# Minibinder design against the Bacteroidota molybdopterin synthase catalytic subunit

Target sequence: MSENILIEGPVSQAVILNGLDGFNQYPDAGGISIFIGKVRNDVVSGKYVQAIEYSAYEALVIKEAEKIFSSVKEEFPEVKLIKVFHSVGIVNAGEISMAAIVAAIHRDQAMQACKKIVELVKVKLPIWKKEIYTDLTYMWKQDNLA

Starting binder: RETLDYTGLRVESNGQPFFILEAVIEGGEIQVALAFFSPKKDRWLEKQVSFPEDSSKESIIEKLKEIVNQ

Modelled complex:
Amino acid sequence: MSENILIEGPVSQAVILNGLDGFNQYPDAGGISIFIGKVRNDVVSGKYVQAIEYSAYEALVIKEAEKIFSSVKEEFPEVKLIKVFHSVGIVNAGEISMAAIVAAIHRDQAMQACKKIVELVKVKLPIWKKEIYTDLTYMWKQDNLA
Amino acid sequence: RETLDYTGLRVESNGQPFFILEAVIEGGEIQVALAFFSPKKDRWLEKQVSFPEDSSKESIIEKLKEIVNQ
């Protein structure tokens, strides 16, 4: 089902386009929503983000993703198919690190479910990132410490 | 900088794992990057924690368990 969630390196346009394969097997799904996340070149402490190195625990990612997909399908019963791709390893600023593709009967639930998938993936999956700066220093990305 | 051999370790704590993403000796201290799930925030969190260079692996892990269970 979601066996290829984790992609080594940046998520290519070809991976995303191939992710659309099989959606034509759902003639009752008239809406497809896609979210694409790119690594930004943010400024942190006077330096630019040059790349992000993603780490993940694959077995737990798969298990938690199945829970996310099931909960979204329960909340949005029009949803027919969900695909998620997320990078592991090095992704340079400007490259794609994540994509989510959701098909539903109508566009409204396709869009709402896609937003929900992106939000849940970002907070619930055991994927961590090391921000690498232009001077080759780095920081593990942290939530607020307080 | 010297990478310690428990970098990448998954640690079970009452059925709630946490991960030592990196443990290195830098500047006379052990710098640990920790990832864990916060029930209060309902999300995965990352923290950087420093220990004295002479800290044992076992004492570090016990302290990390305390941090995760707060």
């Amino acid at each position: 089902m979601s066996e290829n969630i984790l992609i080594e390196g940046p998520v290519s346009q070809a991976v995303i386009l191939n992710g659309l394969d099989g959606f034509n097997q759902y003639p009752d799904a008239g809406g497809i929503s896609i979210f694409i996340g790119k690594v930004r070149n943010d400024v942190v402490s006077g330096k630019y983000v040059q790349a992000i190195e993603y780490s993940a625990y694959e077995a737990l990612v798969i298990k938690e993703a199945e829970k996310i997909f099931s909960s979204v399908k329960e909340e949005f019963p029009e949803v027919k198919l969900i695909k998620v791709f997320h990078s592991v390893g090095i992704v340079n600023a400007g490259e794609i690190s994540m994509a989510a593709i959701v098909a539903a009967i109508h566009r409204d639930q396709a869009m709402q479910a896609c937003k929900k998938i992106v939000e849940l993936v970002k907070v619930k999956l055991p994927i961590w990132k090391k921000e690498i700066y232009t001077d080759l220093t780095y920081m593990w990305k942290q939530d607020n410490l307080a | 900088r010297e990478t310690l051999d428990y970098t990448g370790l998954r640690v079970e704590s009452n059925g709630q794992p946490f991960f030592i993403l990196e443990a290195v000796i830098e500047g006379g201290e052990i710098q640990v990057a920790l990832a864990f799930f916060s029930p209060k925030k309902d999300r995965w969190l990352e923290k950087q924690v420093s220990f004295p260079e002479d800290s044992s692996k076992e004492s570090i892990i016990e302290k990390l368990k305390e941090i995760v269970n707060q």

All structures and binding outcomes here are computed, not measured.

## 1. R10I, D42E

Predicted affinity decreases with R10I and D42E, on the binder's first and fourth strands. Neither the variant nor its parent, the starting binder, docks convincingly, so contacts cannot explain the drop.

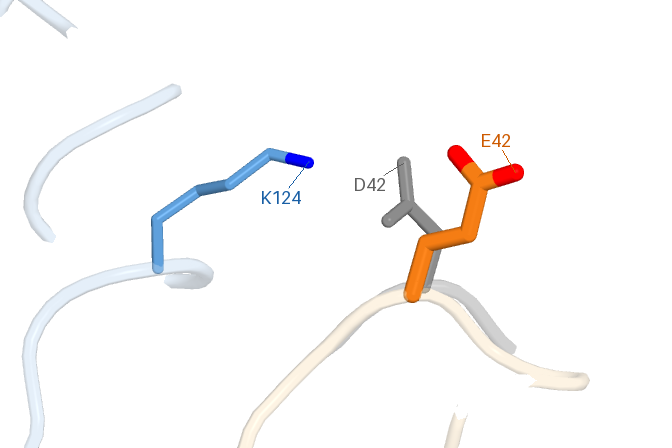
D42E near target Lys124, with the old side chain gray, the new one orange and target residues blue. Only one of the repeated predictions is pictured each time, with dashes for its possible hydrogen bonds; some don't hold up in repeat predictions, and the text doesn't count them.

## 2. E46D

E46D, on strand 4, leaves computed binding about level. The side chain is shorter but still acidic, and the binding mode remains uncertain. The parent stays.

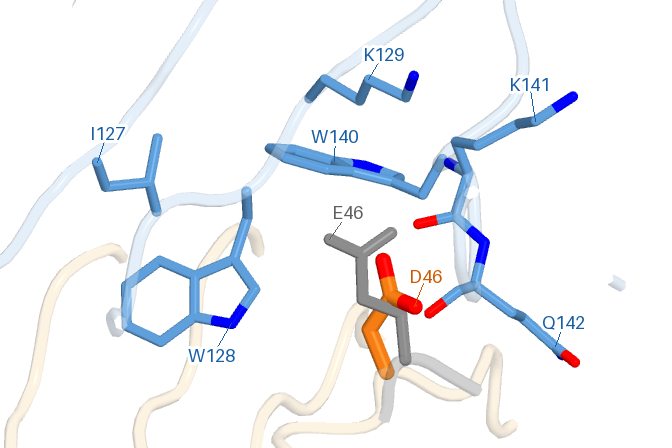
E46D with target Trp128, Lys129 and Lys141.

## 3. W44F, L45I

Together, W44F and L45I are predicted to diminish binding. They shrink an aromatic ring and move a branch point on strand 4, but without a reliable pose the cause is unclear. Both are dropped.

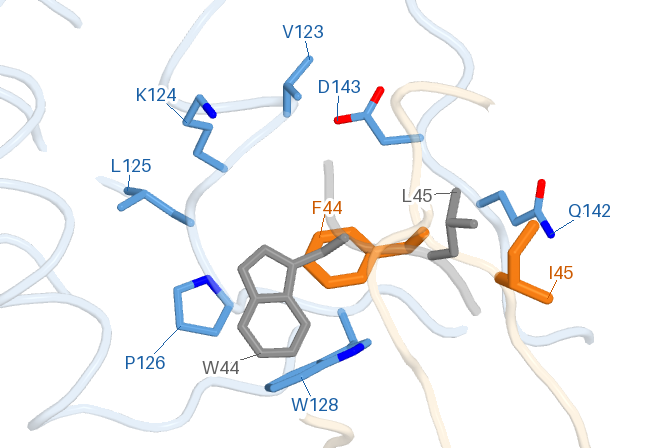
W44F and L45I with target Lys124, Trp128 and Asp143.

## 4. E46Q

E46Q is predicted to boost binding greatly, and the variant becomes the parent. A well-defined pose appears, with binder Gln46 lying against target Trp128 and Lys141 and hydrogen bonding to the backbone of Lys129 and Lys141. Its own backbone bonds with target Asp143.

Unlike glutamate or aspartate, glutamine can donate side-chain hydrogen bonds and brings no negative charge toward Asp143, which probably explains the gain.

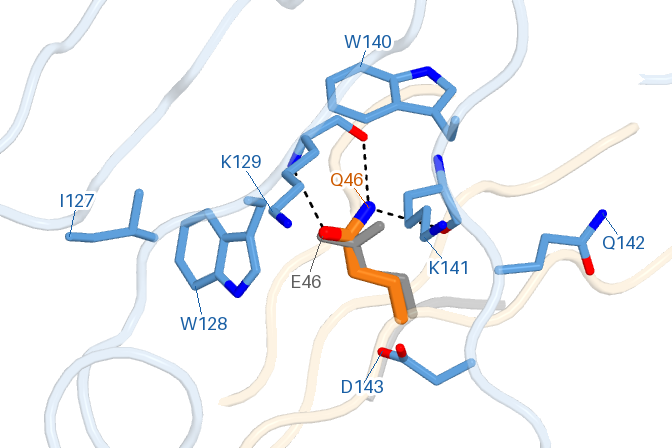
E46Q with target Trp128, Lys129, Lys141 and Asp143.

## 5. L21W

Computed binding goes down sharply with L21W, so the parent stays. Binder Leu21, on strand 2, rests against target Trp128 and Trp140. Tryptophan keeps these partners, reaches Ala56 and hydrogen bonds to Ser55. The added contacts do not explain a loss, though the indole may be too bulky to sit comfortably.

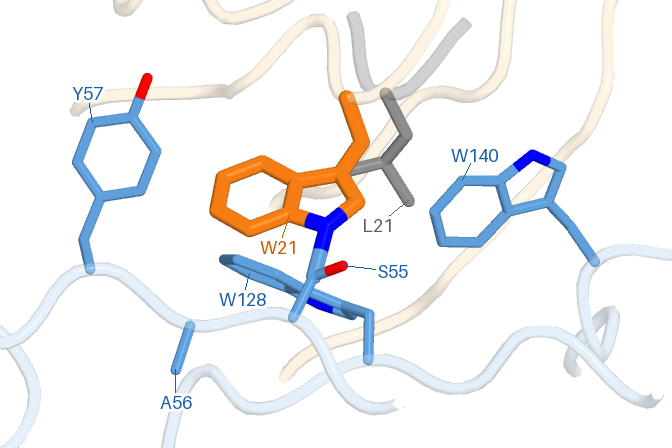
L21W with target Ser55, Ala56, Trp128 and Trp140.

## 6. F19W, E22D, L45F, Q46L

The combination of F19W, E22D, L45F and Q46L is expected to reduce affinity severely and is discarded. Binder Trp19 extends to target Ser55 and Ala56, while Asp22 preserves hydrogen bonds to target Tyr138 and Trp140.

On strand 4, Phe45 gives up leucine's packing against target Asp143 and Leu145, and Leu46 loses glutamine's hydrogen bonds to Lys129, Lys141 and Asp143. Binder Trp44 also loses its backbone pairing with target Val123. The strand seems to shift, though no single substitution can be blamed.

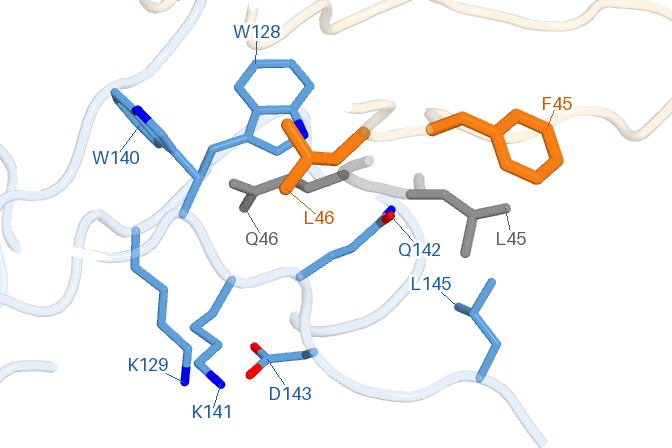
Q46L and L45F with target Trp128, Lys141, Asp143 and Leu145.

## 7. F37Q

F37Q is predicted to be damaging and is not kept. Binder Phe37, on strand 3, leans on target Lys124, whereas glutamine finds no lasting partner. Binder Asp42 also loses its salt bridge to that lysine, and binder Lys41 leaves target Leu145. The ring may hold the hydrocarbon stem of Lys124 in position for the salt bridge.

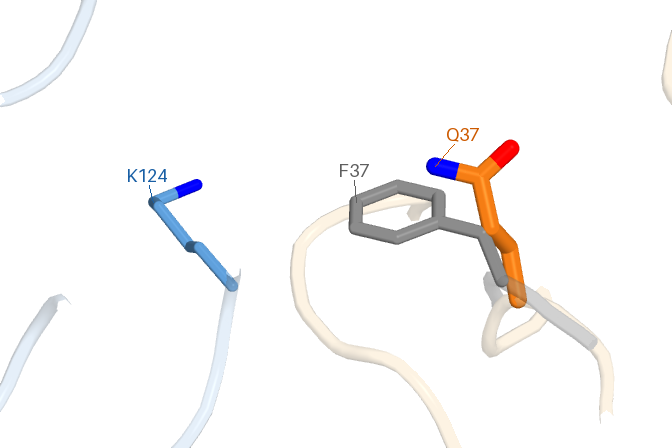
F37Q with target Lys124.

## 8. K41R, Q48N

With K41R and Q48N, predicted affinity increases, giving a new parent. In a binder loop, Arg41 still contacts target Leu145, but its hydrogen bond moves from the backbone of Ala146 to that of Leu145. On strand 4, Asn48 retains the backbone bond to target Gln142, gives up packing there and gains a hydrogen bond to the Trp140 backbone. The shorter amide may fit better, but the two effects cannot be separated.

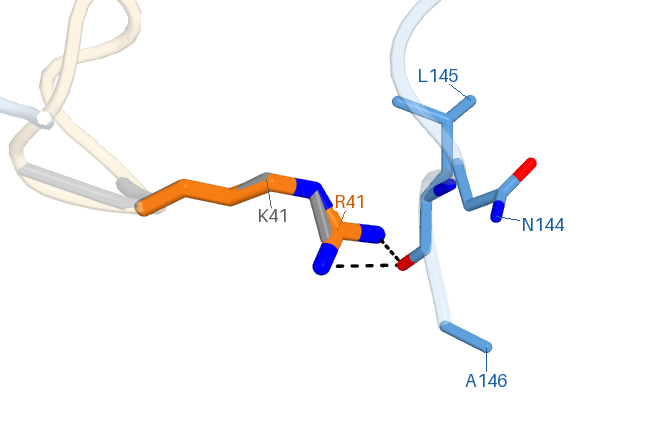
K41R with target Asn144, Leu145 and Ala146.

## 9. L21M, F37A

Pairing L21M with F37A is expected to reduce affinity greatly, and the parent stays. The variant has no dependable pose. It replaces the branched leucine at target Trp128 and Trp140 with a flexible chain and removes a ring that, in this parent, only grazes target Lys124. Either could contribute.

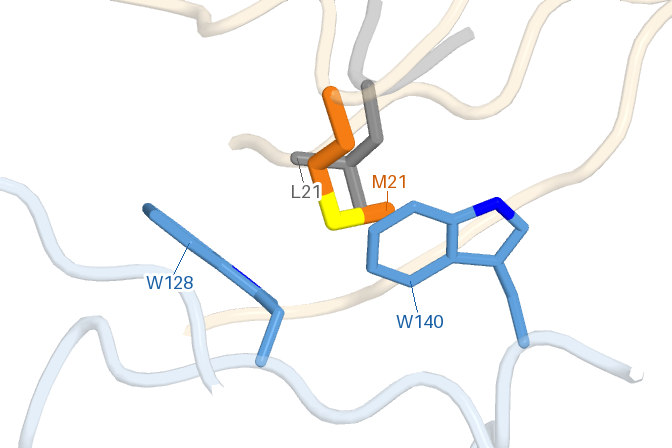
L21M with target Trp128 and Trp140.

## 10. R1A, L9K, P17I, K47Y

R1A, L9K, P17I and K47Y are jointly predicted to be advantageous, and all pass into the parent. Binder Lys47 only brushes target Gln142, but tyrosine lays a broad ring against both Gln142 and Leu145. Binder Phe36 now also meets Leu145, Asn48 adds a hydrogen bond to Gln142, and Arg41 moves from Leu145 to the target's Asn144 backbone.

Binder Ala1 forfeits arginine's contacts with target Tyr138, Gln46 loses its bond to the Lys141 backbone, Ile17 skims target Leu60, and position 9 stays off the interface. Better coverage of the target's terminal loop is a plausible source of the gain, though no substitution is tested alone.

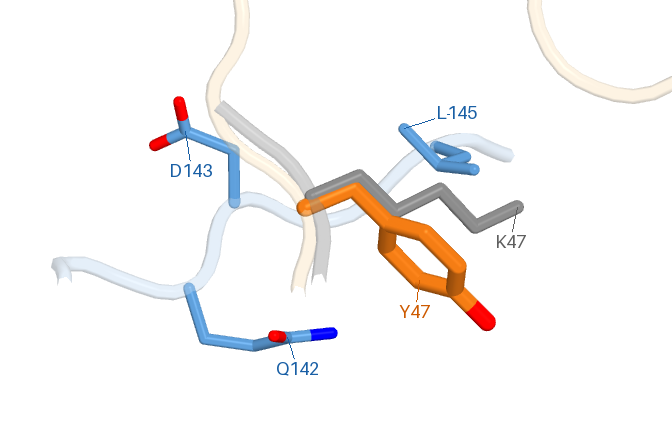
K47Y with target Gln142, Asp143 and Leu145.

## 11. L45E

Computed binding goes down with L45E, which is dropped. Binder Leu45 packs against target Asp143 and Leu145, while glutamate keeps only Leu145. An acid is probably a poor match for a spot between another acid and a hydrophobic side chain.

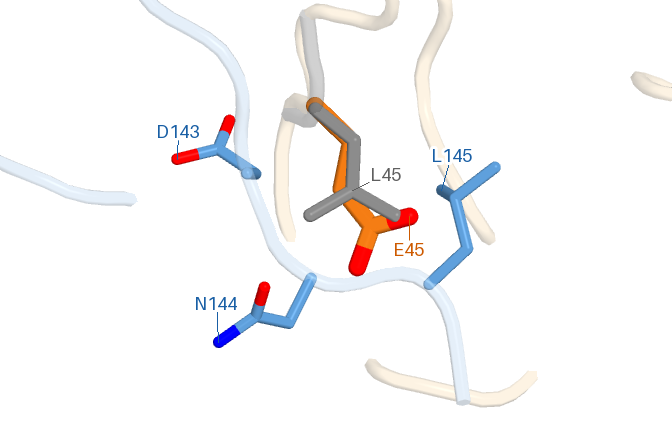
L45E with target Asp143, Asn144 and Leu145.

## 12. F19L, L21V, F37V, R41T

Predicted affinity decreases steeply with F19L, L21V, F37V and R41T, so the parent stands. Every new side chain is smaller. Binder Leu19 keeps target Trp128 but loses Tyr57, Val37 no longer reaches target Lys124, and Thr41 lacks the bond to target Asn144. Val21 still meets both target tryptophans. The losses may add up to a looser fit.

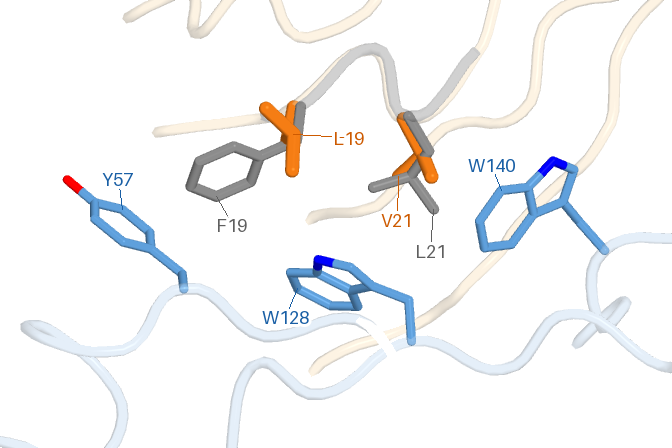
L21V and F19L with target Tyr57, Trp128 and Trp140.

## 13. E22L

E22L is predicted to diminish binding strongly and is set aside. Binder Glu22, on strand 2, both packs against and hydrogen bonds to target Tyr138 and Trp140. Leucine retains only the packing, which suggests that the tyrosine hydroxyl and indole NH need an acceptor here.

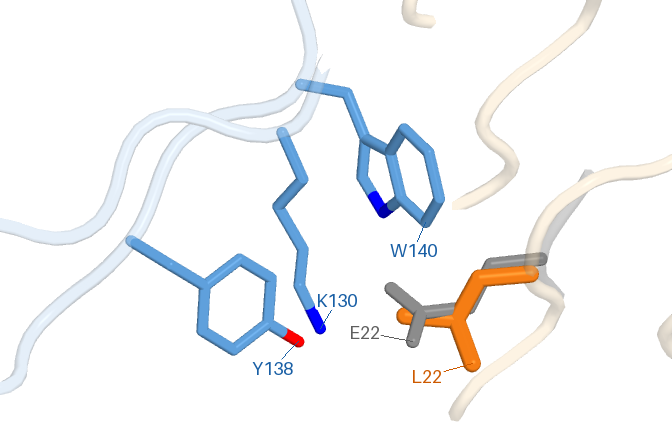
E22L with target Lys130, Tyr138 and Trp140.

## 14. R41H

R41H is predicted to be tolerated, with no clear gain, so arginine stays. Histidine trades the hydrogen bond to the target's Asn144 backbone for bonds to the Leu145 and Ala146 backbone, and it rests on Leu145. This end of the target appears to accept several polar arrangements.

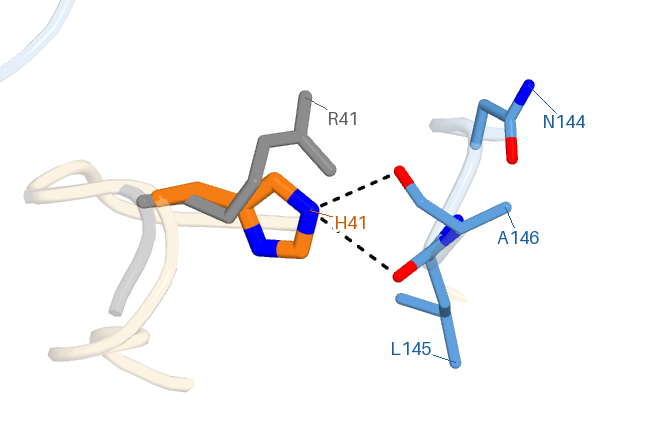
R41H with target Asn144, Leu145 and Ala146.

## 15. F19I, L45H, Q46D, N48V

F19I, L45H, Q46D and N48V are predicted to be very damaging as a set, and none is kept. Binder Ile19 holds the same partners, and His45 adds a hydrogen bond to target Asp143. However, binder Asp46 loses target Trp128, Lys129 and Lys141 and places a like charge beside Asp143, while Val48 loses the hydrogen bonds to target Trp140 and Gln142. Removing both amides is a likely, though unisolated, cause.

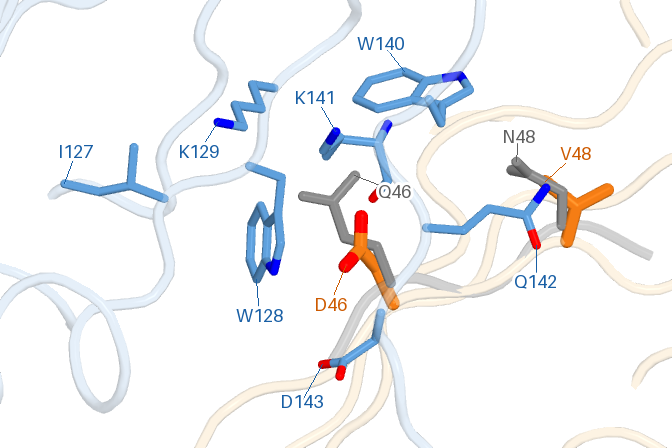
Q46D and N48V with target Trp128, Trp140, Gln142 and Asp143.

## 16. F19N, L21K, R43Y, Q46E

Computed binding goes down heavily with F19N, L21K, R43Y and Q46E, leaving the parent in place. No trustworthy pose remains. Tyr43 removes a binder positive charge that lay near target Lys141, but any benefit is presumably outweighed by making the hydrophobic positions 19 and 21 polar and restoring the acid at 46.

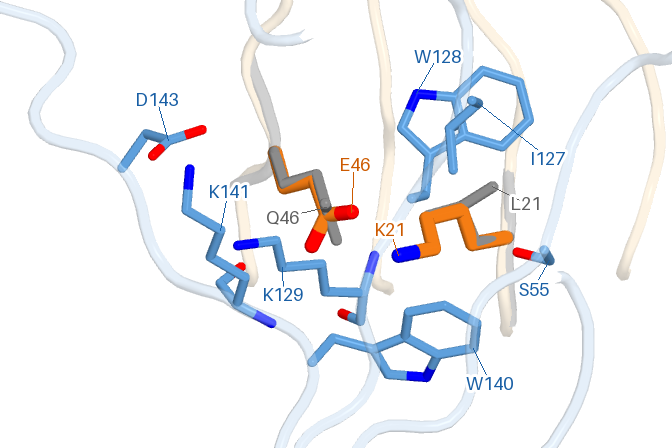
Q46E and L21K, overlaid on the parent's pose, with target Trp128, Trp140 and Asp143.

## 17. F19H, Q46Y

F19H with Q46Y is expected to reduce affinity substantially and is not adopted. Binder His19 still meets target Tyr57 and Trp128. Tyr46 keeps target Trp128 and the backbone pairing with Asp143 but loses Lys129 and Lys141. Binder Phe36 and Leu45 also leave target Leu145, and Arg41 leaves Asn144. The larger ring at 46 may displace the target's loop, though the more polar ring at 19 could also matter.

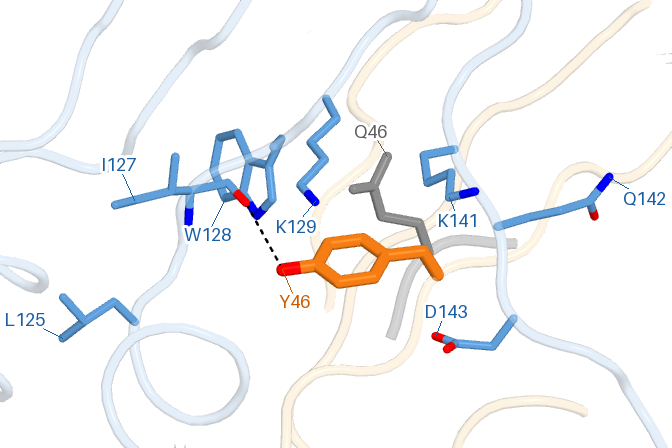
Q46Y with target Trp128, Lys129, Lys141 and Asp143.

## What the target wants

The best design is variant 10, carrying R1A, L9K, P17I, K41R, E46Q, K47Y and Q48N. It has a confidently modelled interface and far higher predicted affinity than the start.

Final binder: AETLDYTGKRVESNGQIFFILEAVIEGGEIQVALAFFSPKRDRWLQYNVSFPEDSSKESIIEKLKEIVNQ

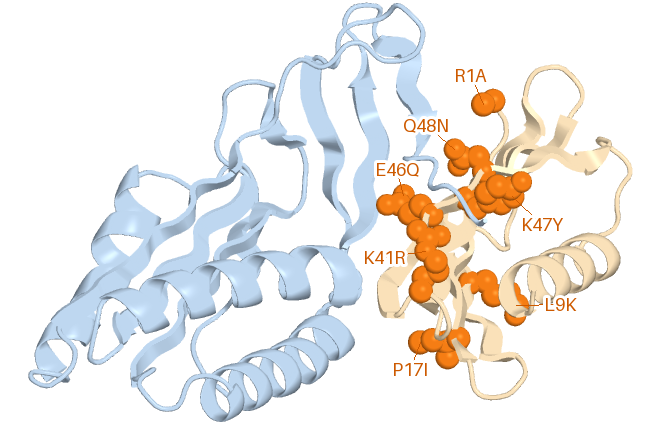
The final complex, with the target pale blue, the binder pale orange and side chains that differ from the start as orange spheres.

The predictions favor a binder whose fourth strand bonds to the target's backbone. Gln46 is central, supplying a neutral amide beside target Trp128 and Asp143. Binder Trp44 pairs with target Val123 and covers Leu60 and Lys124 through Pro126, as well as Trp128. Leu45, Tyr47 and Asn48 line the target's terminal stretch from Trp140 to Leu145, although the last two arrived alongside other substitutions.

On strand 2, the models favor hydrophobic Phe19 and a medium-sized Leu21 against the target's aromatic patch, with a hydrogen-bond acceptor at 22 for target Tyr138 and Trp140. Binder Phe37 and Asp42 offer target Lys124 a ring and a countercharge, while position 41 accepts arginine or histidine.

Single substitutions argue against acids at 45 or 46, tryptophan at 21, leucine at 22 and glutamine at 37. Extra contacts alone do not ensure better predicted binding.